# Mutating a nanobody against Arabidopsis glutaredoxin-C2

The surface that this nanobody covered on glutaredoxin-C2 from Arabidopsis thaliana centred on a short strand and the glycine-containing loop leading into it. On one side, helices presented leucines and a proline among charged residues. On the other, a helix carried a tryptophan near its end.

Target sequence: MAMQKAKEIVNSESVVVFSKTYCPYCVRVKELLQQLGAKFKAVELDTESDGSQIQSGLAEWTGQRTVPNVFIGGNHIGGCDATSNLHKDGKLVPLLTEAGAIAGKTATTSA

Starting binder, a 123-residue nanobody (VHH): EVQLVESGGGLVKPGGSLRLSCAASGFTLESYSLAWFRQAPGKEREFVSAIIRVGVTFYARSVKGRFTISRDNAKNSLYLQMNSLRAEDTAVYYCAAIRKLKYLPDYSNYDYWGQGTLVTVSS

Modelled complex:
Amino acid sequence: MAMQKAKEIVNSESVVVFSKTYCPYCVRVKELLQQLGAKFKAVELDTESDGSQIQSGLAEWTGQRTVPNVFIGGNHIGGCDATSNLHKDGKLVPLLTEAGAIAGKTATTSA
Amino acid sequence: EVQLVESGGGLVKPGGSLRLSCAASGFTLESYSLAWFRQAPGKEREFVSAIIRVGVTFYARSVKGRFTISRDNAKNSLYLQMNSLRAEDTAVYYCAAIRKLKYLPDYSNYDYWGQGTLVTVSS
């Protein structure tokens, strides 16, 4: 149901940010990803007709009801603090690269 | 020749701690994302924790705050520190390795598996 829909969205994109348009932490996370050159999909739960059901499904699935709710490579990262801490630790860019979200980085496709 | 061997399982009382180890041979663990799964009798293999190649860690909700995954590249080994153990943590614990980043809780994504080590939490 809503949890399955959330999983499908997450699996279809390298990076997904579940967000609300008015949320300052959501804006901060999206700006960070943009500054790093990352390709991501933002799902604005406050504008989706089933946004509250999706948010409840995320809470059931991950234990996190809050936004921003960030997924990279299909895996649950957390919110603004979690994402920012990865960047501070020098791990966010390598993770985004491994998920295929950063364009123009050295992505080796050779055998 | 790729081999993963778990150790450190045993019997422990509720509230106790255990540290599991997984030693690799035939390949370098540093190049892989690594995970622990567990399987209780009559149940499907369940995700416990993962550490991806770049060092980011993931935990199942049921173990977050109690278990800590780590690796030691010099010893080519993966570890799971299990604290505050509960009866429901009783299972055979498996280490697993995957080369490419995929959805980590899906056990069908993993290329290599260990034989498992039994953890029993009981009075």
């Amino acid at each position: 149901m809503a949890m399955q829909k959330a999983k499908e969205i997450v699996n279809s994109e390298s990076v997904v940010v579940f967000s609300k348009t008015y949320c300052p932490y959501c804006v901060r996370v999206k700006e960070l990803l943009q500054q790093l050159g990352a390709k991501f999909k933002a799902v604005e739960l406050d504008t989706e007709s089933d946004g509250s059901q999706i948010q409840s499904g995320l809470a059931e699935w991950t234990g996190q009801r809050t936004v921003p709710n960030v997924f990279i490579g299909g895996n649950h990262i957390g919110g603004c603090d979690a994402t920012s801490n990865l960047h501070k630790d020098g791990k966010l860019v390598p993770l985004l690269t491994e998920a295929g979200a950063i364009a123009g980085k050295t992505a080796t496709t050779s055998a | 020749e790729v081999q993963l061997v778990e150790s450190g399982g045993g019997l422990v009382k509720p509230g106790g701690s255990l540290r599991l180890s997984c030693a690799a041979s035939g390949f370098t663990l540093e190049s892989y994302s690594l995970a622990w799964f567990r399987q209780a009798p009559g149940k499907e293999r369940e995700f416990v924790s993962a550490i991806i190649r770049v060092g980011v860690t993931f935990y199942a909700r049921s173990v977050k705050g109690r278990f800590t995954i780590s690796r030691d590249n010099a010893k080519n080994s993966l570890y799971l520190q299990m604290n505050s153990l509960r009866a429901e943590d009783t299972a055979v614990y498996y280490c697993a390795a995957i080369r490419k980043l995929k959805y980590l809780p899906d056990y069908s994504n993993y290329d290599y598996w260990g034989q498992g080590t039994l953890v029993t939490v009981s009075s």

All structures and outcomes here were predicted by a model, and none was tested experimentally. Numbering runs sequentially along each chain and follows no antibody scheme.

In the starting model, the binder's CDR2 loop lay against the target's Leu86, Lys91, Pro94, Leu95 and Glu98 and reached the strand at Asn75 and Ile77. CDR3 spanned the target's Trp61, Gly74, Asn75, Glu98 and Ala99, while framework Arg61 of the binder met the target's Glu60, Thr62 and Gly63. In each round, a script mutated the best design so far, called the parent sequence.

## Round 1: V56W, F58Y, L101Q, K102S

In the prediction, the combination of V56W, F58Y, L101Q and K102S appeared highly detrimental to binding. In the parent sequence, Val56 had rested on the target's Leu86 and Lys91, Phe58 on its Asn75 and Ile77, and Leu101 on its Glu98 and Ala99. The backbone of binder Lys102 had hydrogen-bonded to target Asn75.

The variant could not be placed reliably, so its new contacts were unknown. Extra bulk in CDR2 or extra polarity in CDR3 may have spoiled the fit, but no single mutation could be blamed.

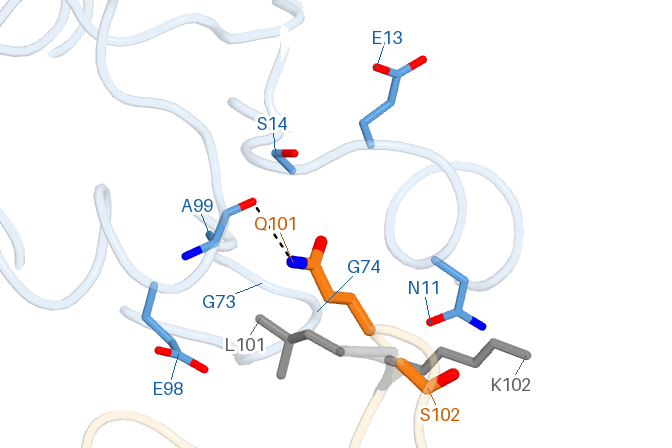
L101Q and K102S near target Gly73, Gly74, Glu98 and Ala99, with the parent overlaid on the new pose, old side chains in gray, new ones in orange and target residues in blue. Throughout, dashed lines are the polar contacts of just the one model drawn; a bond that most other predictions lack is treated as absent in the text.

## Round 2: I52F, V54L, L101H, Y103A

The binder bearing I52F, V54L, L101H and Y103A was predicted to engage the target far less tightly than the parent sequence. Binder Ile52 and Val54 had covered the nonpolar patch at target Pro94 and Leu95, and binder Tyr103 had lain against target Trp61 and Gly74, hydrogen-bonding to the tryptophan. The mutations enlarged both CDR2 side chains, made position 101 more polar and removed the tyrosine ring. No dependable pose emerged to show which change mattered.

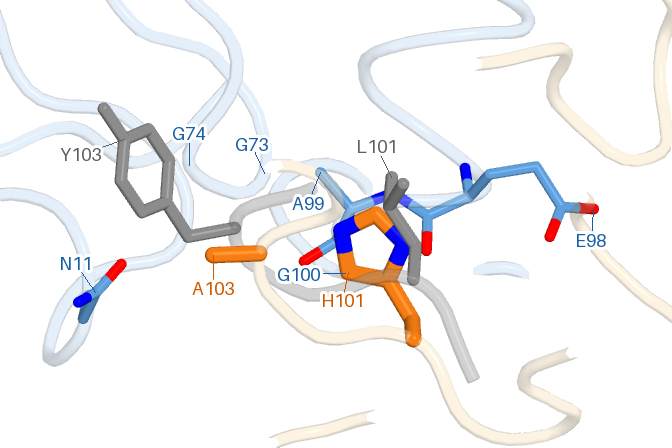
L101H and Y103A near target Asn11, Gly74, Glu98 and Ala99, with the parent overlaid on the new pose.

## Round 3: P105Q

The short version for P105Q: likely no change in predicted binding. Pro105 in CDR3 had only grazed target Asn75, and glutamine found no lasting partner. The salt bridge from binder Arg53 to target Glu98 disappeared without evident cost, suggesting that this charge pair contributed little. The starting design remained the parent sequence.

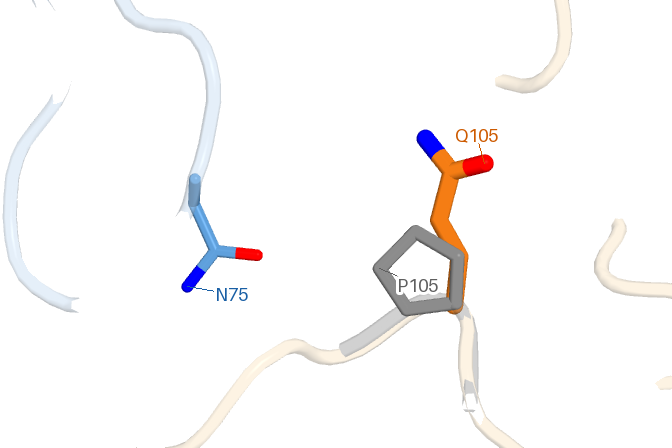
P105Q beside target Asn75.

## Round 4: Y107K

Benchmarked against the parent sequence, the Y107K variant ranked about equally for predicted binding and was not kept. Neither tyrosine nor lysine at this CDR3 position held a contact with the target, which probably explained why a charged chain could replace an aromatic ring.

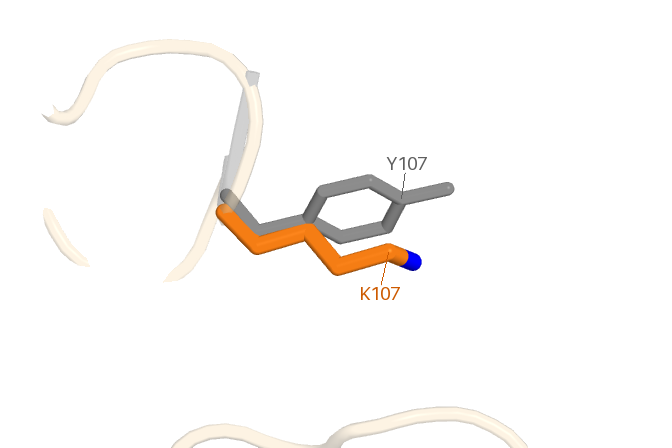
Y107K, with no target residue close enough to be drawn.

## Round 5: Y103N

Following Y103N, computed affinity stayed near that of the parent sequence. The shorter asparagine gave up the tyrosine's hydrogen bond and packing with target Trp61, but remained against target Gly74 and bonded to its backbone. Glycine, having no side chain, leaves its backbone accessible to a small amide.

Elsewhere, binder Val54 and Leu101 gained contact with target Glu98 and Gly73, respectively, while binder Val56 and Arg61 lost some of theirs. Gains and losses may have cancelled, and the mutation was not carried forward.

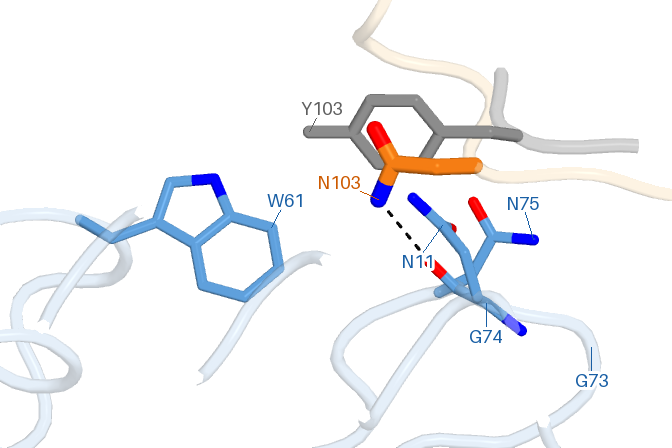
Y103N among target Asn11, Trp61, Gly73, Gly74 and Asn75.

## Round 6: L101G

L101G appeared severely detrimental to modelled binding. The binder's leucine had packed against target Glu98 and Ala99, and with glycine there the model found no trustworthy placement. This lone mutation singled out position 101 as important. Glycine removes the nonpolar side chain and also frees the backbone, and either effect could have unsettled CDR3.

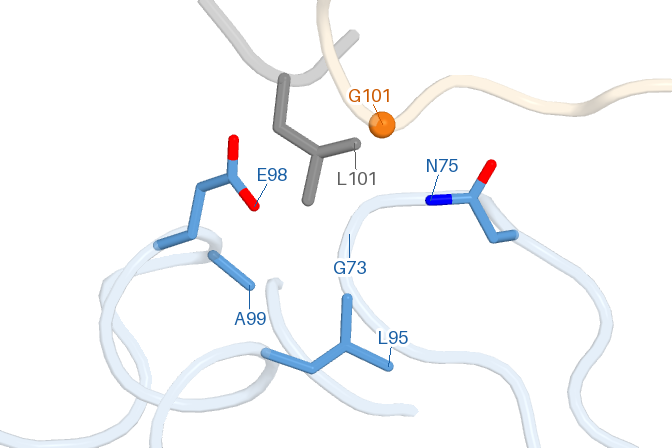
L101G with target Gly73, Asn75, Leu95, Glu98 and Ala99.

## Round 7: S31D, L34T, K100R, L101I

The binder bearing S31D, L34T, K100R and L101I was expected to engage the target less tightly than the parent sequence. Binder positions 31, 34 and 100 had no persistent target contact before or after. Ile101 kept target Glu98 but lost Ala99, while binder Arg61 gained a hydrogen bond to the backbone of target Trp61. Isoleucine branches closer to the backbone than leucine and may have fitted less well, although an indirect effect, such as L34T disturbing the fold, was also possible.

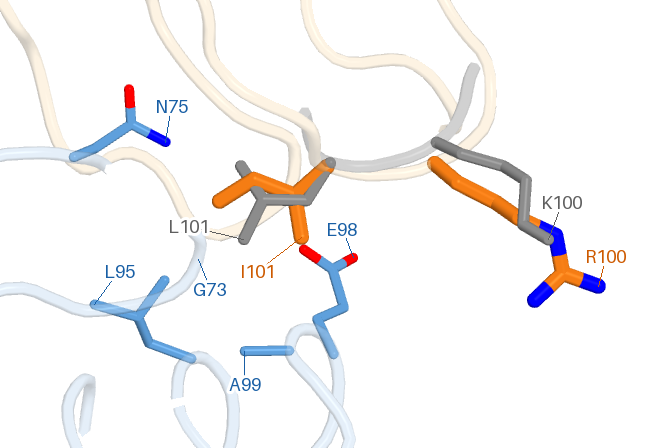
L101I and K100R near target Asn75, Leu95, Glu98 and Ala99.

## Round 8: R53N, L101A, Y103S, L104N

The short version for R53N, L101A, Y103S and L104N: likely much worse binding, according to the model. Binder Arg53 had paired with target Glu98, and binder Leu104 had held target Asn75 through packing and a backbone hydrogen bond. With these replaced and positions 101 and 103 trimmed, the binder had no well-defined pose. Shortening Leu101 was a plausible cause given round 6, but the effects could not be separated.

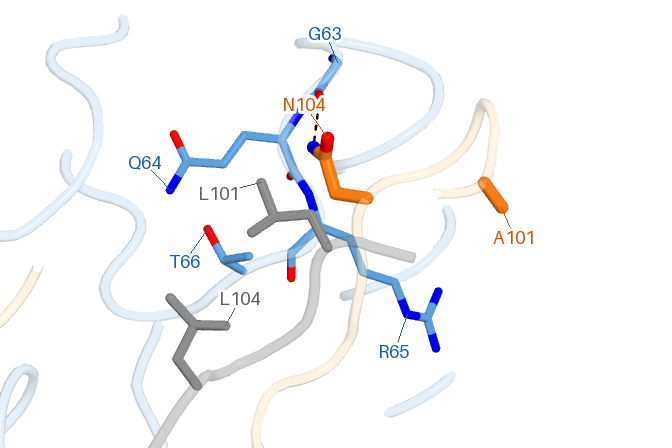
L104N and L101A near target Gly63, Gln64, Arg65 and Thr66, with the parent overlaid on the new pose.

## Round 9: I52V, V54A, Y103I, P105Q

Benchmarked against the parent sequence, the variant with I52V, V54A, Y103I and P105Q ranked higher for predicted binding. It became the new parent sequence.

In CDR2, Val52 only brushed target Leu95 and Glu98, where isoleucine had packed against Leu95. Binder Ala54 still covered target Pro94 and Leu95, and the unchanged binder Val56 now reached Leu95 too. Smaller side chains may have let the loop settle more snugly on the helix. In CDR3, Ile103 exchanged target Trp61 for Asn11 while keeping Gly74, and Gln105 made no stable contact. P105Q alone had been neutral, but the gain could be credited only to the set.

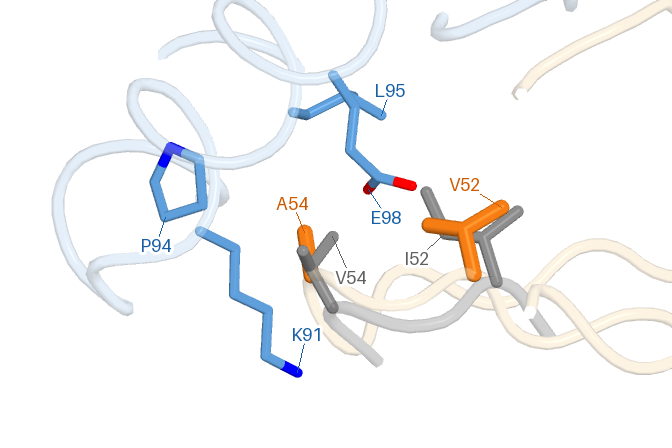
V54A and I52V facing target Lys91, Pro94, Leu95 and Glu98.

## Round 10: L104K

Following L104K, predicted affinity fell sharply relative to the new parent sequence. Lysine lost both the packing and the backbone hydrogen bond that Leu104 had made with target Asn75, and the backbone of binder Lys102 let go of Asn75 as well. Binder Leu101 picked up a backbone bond to that asparagine and contact with target Gly73 and Leu95, without making up the loss. The leucine side chain at 104 probably helped hold the CDR3 backbone in place against the strand.

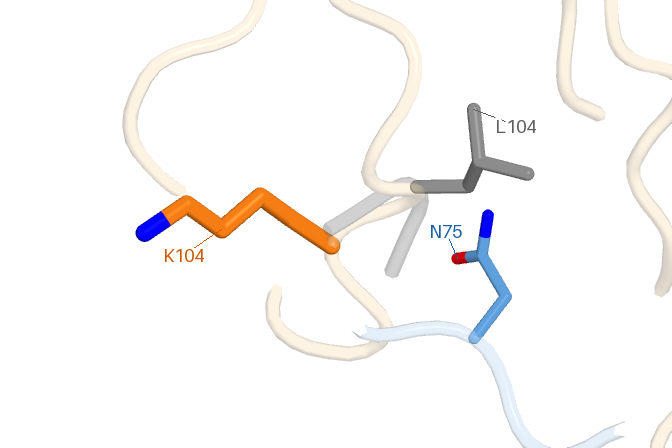
L104K beside target Asn75.

## Round 11: T28S, E30S, S31D, I103N

Together, T28S, E30S, S31D and I103N appeared inconsequential for computed binding, and none was retained. The CDR1 positions formed no lasting target contact in either version. Binder Asn103 replaced isoleucine's packing on target Asn11 and Gly74 with a backbone-to-backbone hydrogen bond to target Gly73. Binder Arg61 and Leu101 gained contacts, whereas binder Ala54 lost target Leu95 and binder Gly55 lost its backbone bond to target Lys91. As in round 5, asparagine seemed acceptable beside the glycine loop.

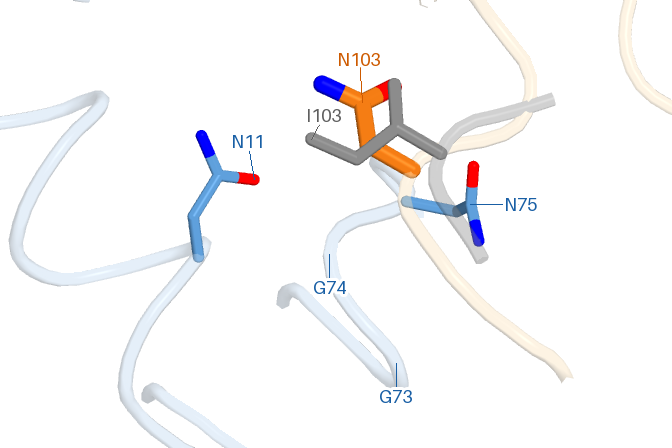
I103N with target Asn11, Gly73, Gly74 and Asn75.

## Round 12: V52T, A54V, K100R, I103Y

The binder bearing V52T, A54V, K100R and I103Y was modelled as engaging the target less tightly than the parent sequence. In CDR2, Thr52 packed against target Leu95, and Val54 met target Lys91 and Pro94 where alanine had met Pro94 and Leu95. In CDR3, Arg100 skimmed target Glu98, Tyr103 left target Asn11 and formed a backbone bond with Gly73, and Leu101 widened its contacts.

However, binder Val56 lost target Leu86 and Leu95, and binder Gly55 lost its bond to target Lys91. Poorer seating of CDR2 may have outweighed the additions, though no mutation was isolated.

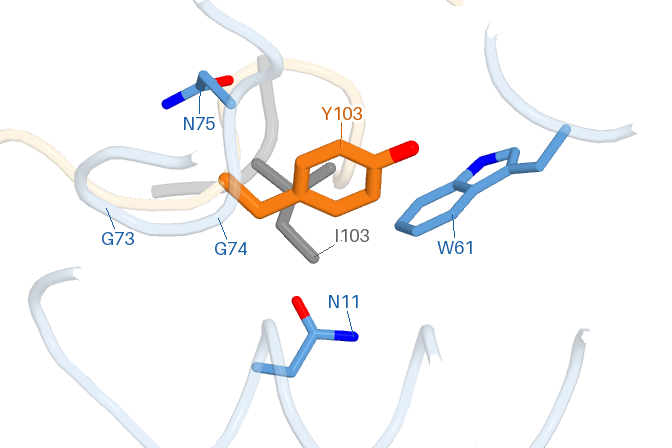
I103Y among target Asn11, Trp61, Gly73, Gly74 and Asn75.

## Round 13: V52K

The short version for V52K: likely far worse binding in the prediction. Binder Val52 had made only glancing contact with target Leu95 and Glu98, yet lysine left the complex without a credible pose. The nearby glutamate offered no apparent rescue. A long, charged side chain probably could not be accommodated beside the nonpolar patch.

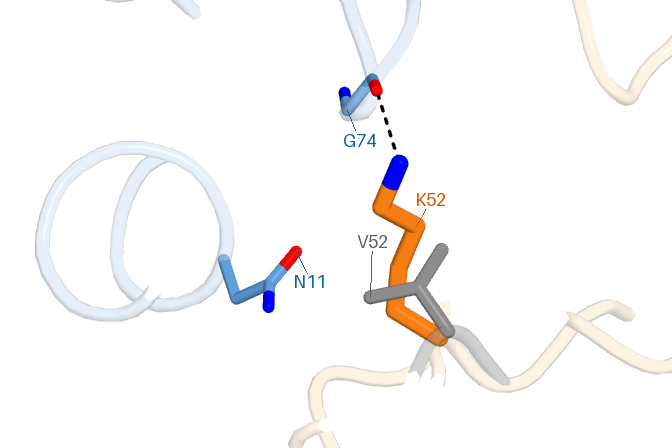
V52K with target Asn11 and Gly74, the parent overlaid on the new pose.

## Round 14: L101I

Benchmarked against the parent sequence, the L101I variant probably ranked lower for modelled binding. Isoleucine retained the packing against target Glu98 and Ala99, but binder Val56 lost target Leu95. Although uncertain, the result agreed with round 7 and suggested that side-chain shape mattered here as well as hydrophobicity.

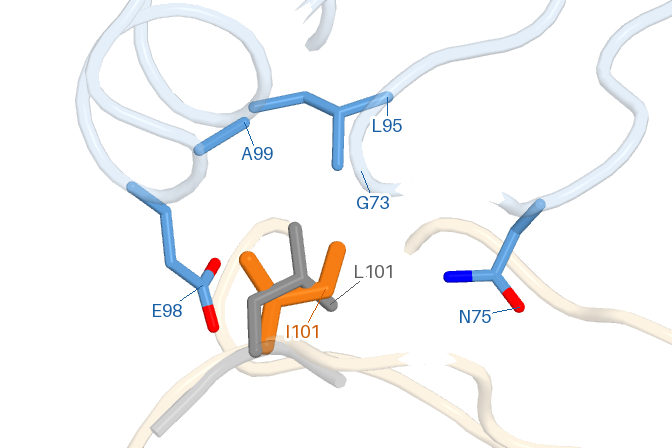
L101I with target Gly73, Asn75, Leu95, Glu98 and Ala99.

## Round 15: G55Y

Predicted affinity following G55Y was roughly maintained, and the parent sequence stayed in place. Binder Tyr55 preserved glycine's backbone hydrogen bond to target Lys91 and added packing against the same residue. An aromatic ring can lie along a lysine's aliphatic stem, but the extra contact brought no evident benefit.

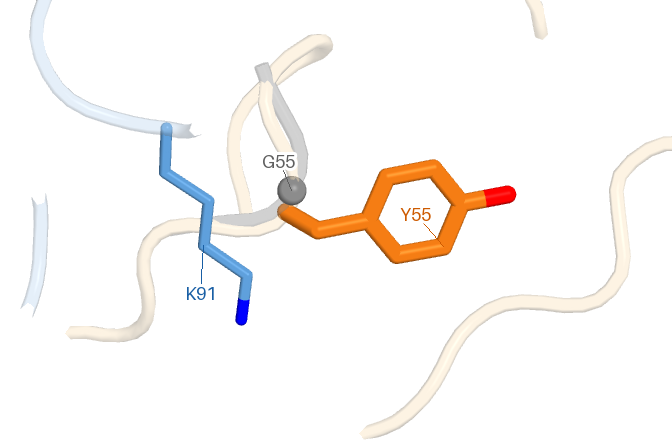
G55Y beside target Lys91.

## Round 16: K102T

K102T appeared beneficial to predicted binding and was carried into the parent sequence. Threonine made the same backbone hydrogen bond to target Asn75 as lysine had. The difference lay next door, where binder Leu101 gained packing against target Leu95 and a backbone hydrogen bond to target Glu98. As a β-branched residue, threonine favors an extended backbone and may have steadied this stretch of CDR3. Removal of the positive charge could also have contributed.

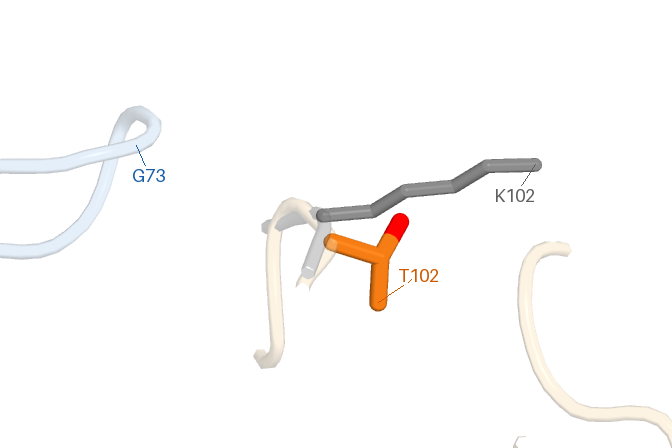
K102T beside target Gly73.

## Round 17: I103D

The binder bearing I103D was predicted to engage the target less tightly than the updated parent sequence. Isoleucine had rested on target Asn11, whereas aspartate only skirted target Gly73, Gly74 and Asn75. Binder Leu101 lost its newly acquired contacts, though binder Arg61 gained a bond to the backbone of target Trp61. Since the similarly sized asparagine had been tolerated in earlier backgrounds, the likelier problem was a negative charge with no partner.

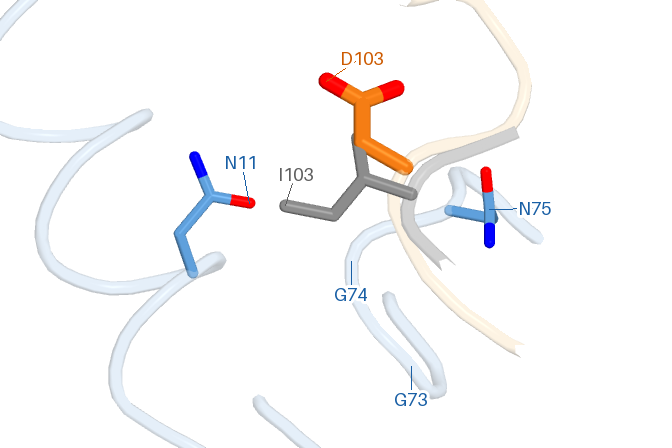
I103D with target Asn11, Gly73, Gly74 and Asn75.

## Round 18: K100V

The short version for K100V: likely no change in computed binding, so lysine stayed. Binder Lys100 had lightly touched target Glu98, and valine held no contact. Binder Ala54 and Arg61 gained hydrogen bonds to target Glu98 and Trp61, respectively, while Arg61 left target Gly63. Binder Leu101 again lost the contacts acquired in round 16, this time without penalty, so those contacts alone did not seem to explain the outcomes of rounds 16 and 17.

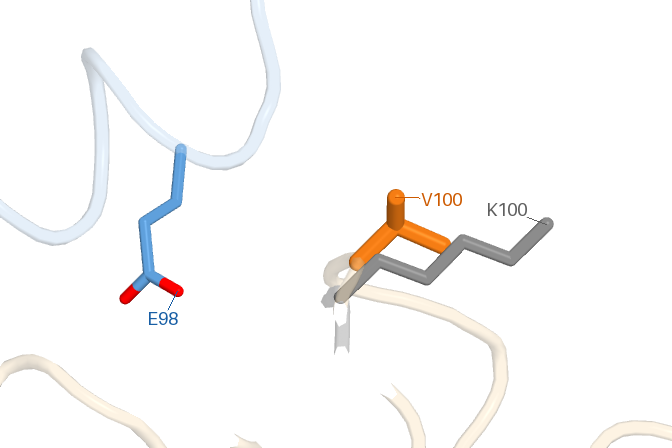
K100V beside target Glu98.

## Round 19: Q105Y

Benchmarked against the parent sequence, the Q105Y variant ranked slightly higher for predicted binding and was kept. Binder Gln105 had scarcely reached target Trp61, whereas tyrosine packed against it. A broad aromatic ring suits the tryptophan's indole and plausibly supplied the small gain, returning to a surface that binder Tyr103 had covered at the start.

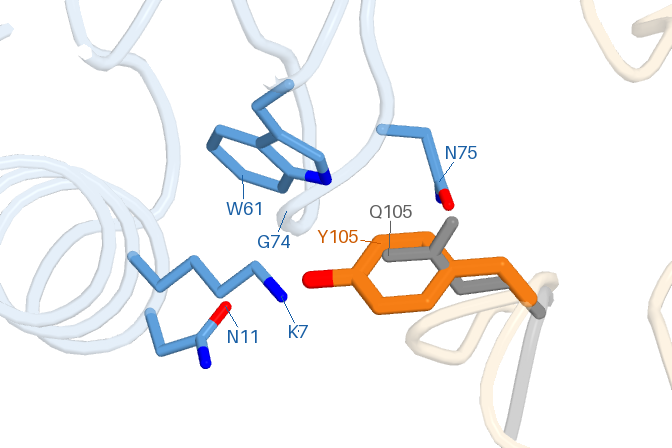
Q105Y among target Lys7, Asn11, Trp61, Gly74 and Asn75.

## The final design

The best design came from round 19 and differed from the start by I52V, V54A, K102T, Y103I and P105Y. It ranked far above the starting nanobody for predicted binding, and its interface was modelled with confidence.

Final sequence: EVQLVESGGGLVKPGGSLRLSCAASGFTLESYSLAWFRQAPGKEREFVSAIVRAGVTFYARSVKGRFTISRDNAKNSLYLQMNSLRAEDTAVYYCAAIRKLTILYDYSNYDYWGQGTLVTVSS

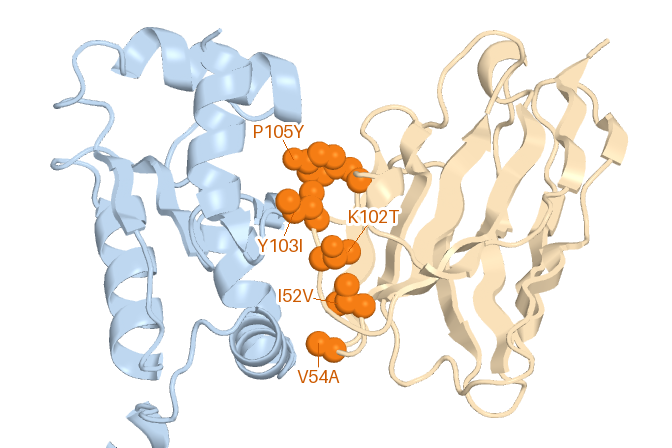
The whole final complex, with the target in pale blue, the binder in pale orange and the side chains that differ from the start as orange spheres.

## What this target wants from a binder

In CDR3, the predictions favored leucine at binder position 101, against target Leu95, Glu98 and Ala99, and at 104, against target Asn75. That asparagine also hydrogen-bonded to the binder's backbone at 104 and at 102, where threonine outranked lysine. Binder position 103 accepted uncharged residues of varied shape, and tyrosine at 105 added a little, apparently by covering target Trp61.

In CDR2, the favored design carried small nonpolar residues, Val52 and Ala54, near target Pro94 and Leu95, although their benefit was seen only within a set. Binder Val56 covered target Leu86, Lys91 and Leu95, binder Phe58 covered target Asn75 and Ile77, and framework Arg61 met target Glu60, Thr62 and Gly63. None of these last residues was varied alone.

The predictions argued most strongly against glycine at binder position 101 and lysine at 52 or 104. They also disfavored aspartate at 103 and, less certainly, isoleucine at 101. Single mutations at 55, 100 and 107 made little difference. Overall, they favored a compact, nonpolar CDR2 face on the target's helices and a CDR3 that kept both leucines and its backbone hydrogen bonds to target Asn75.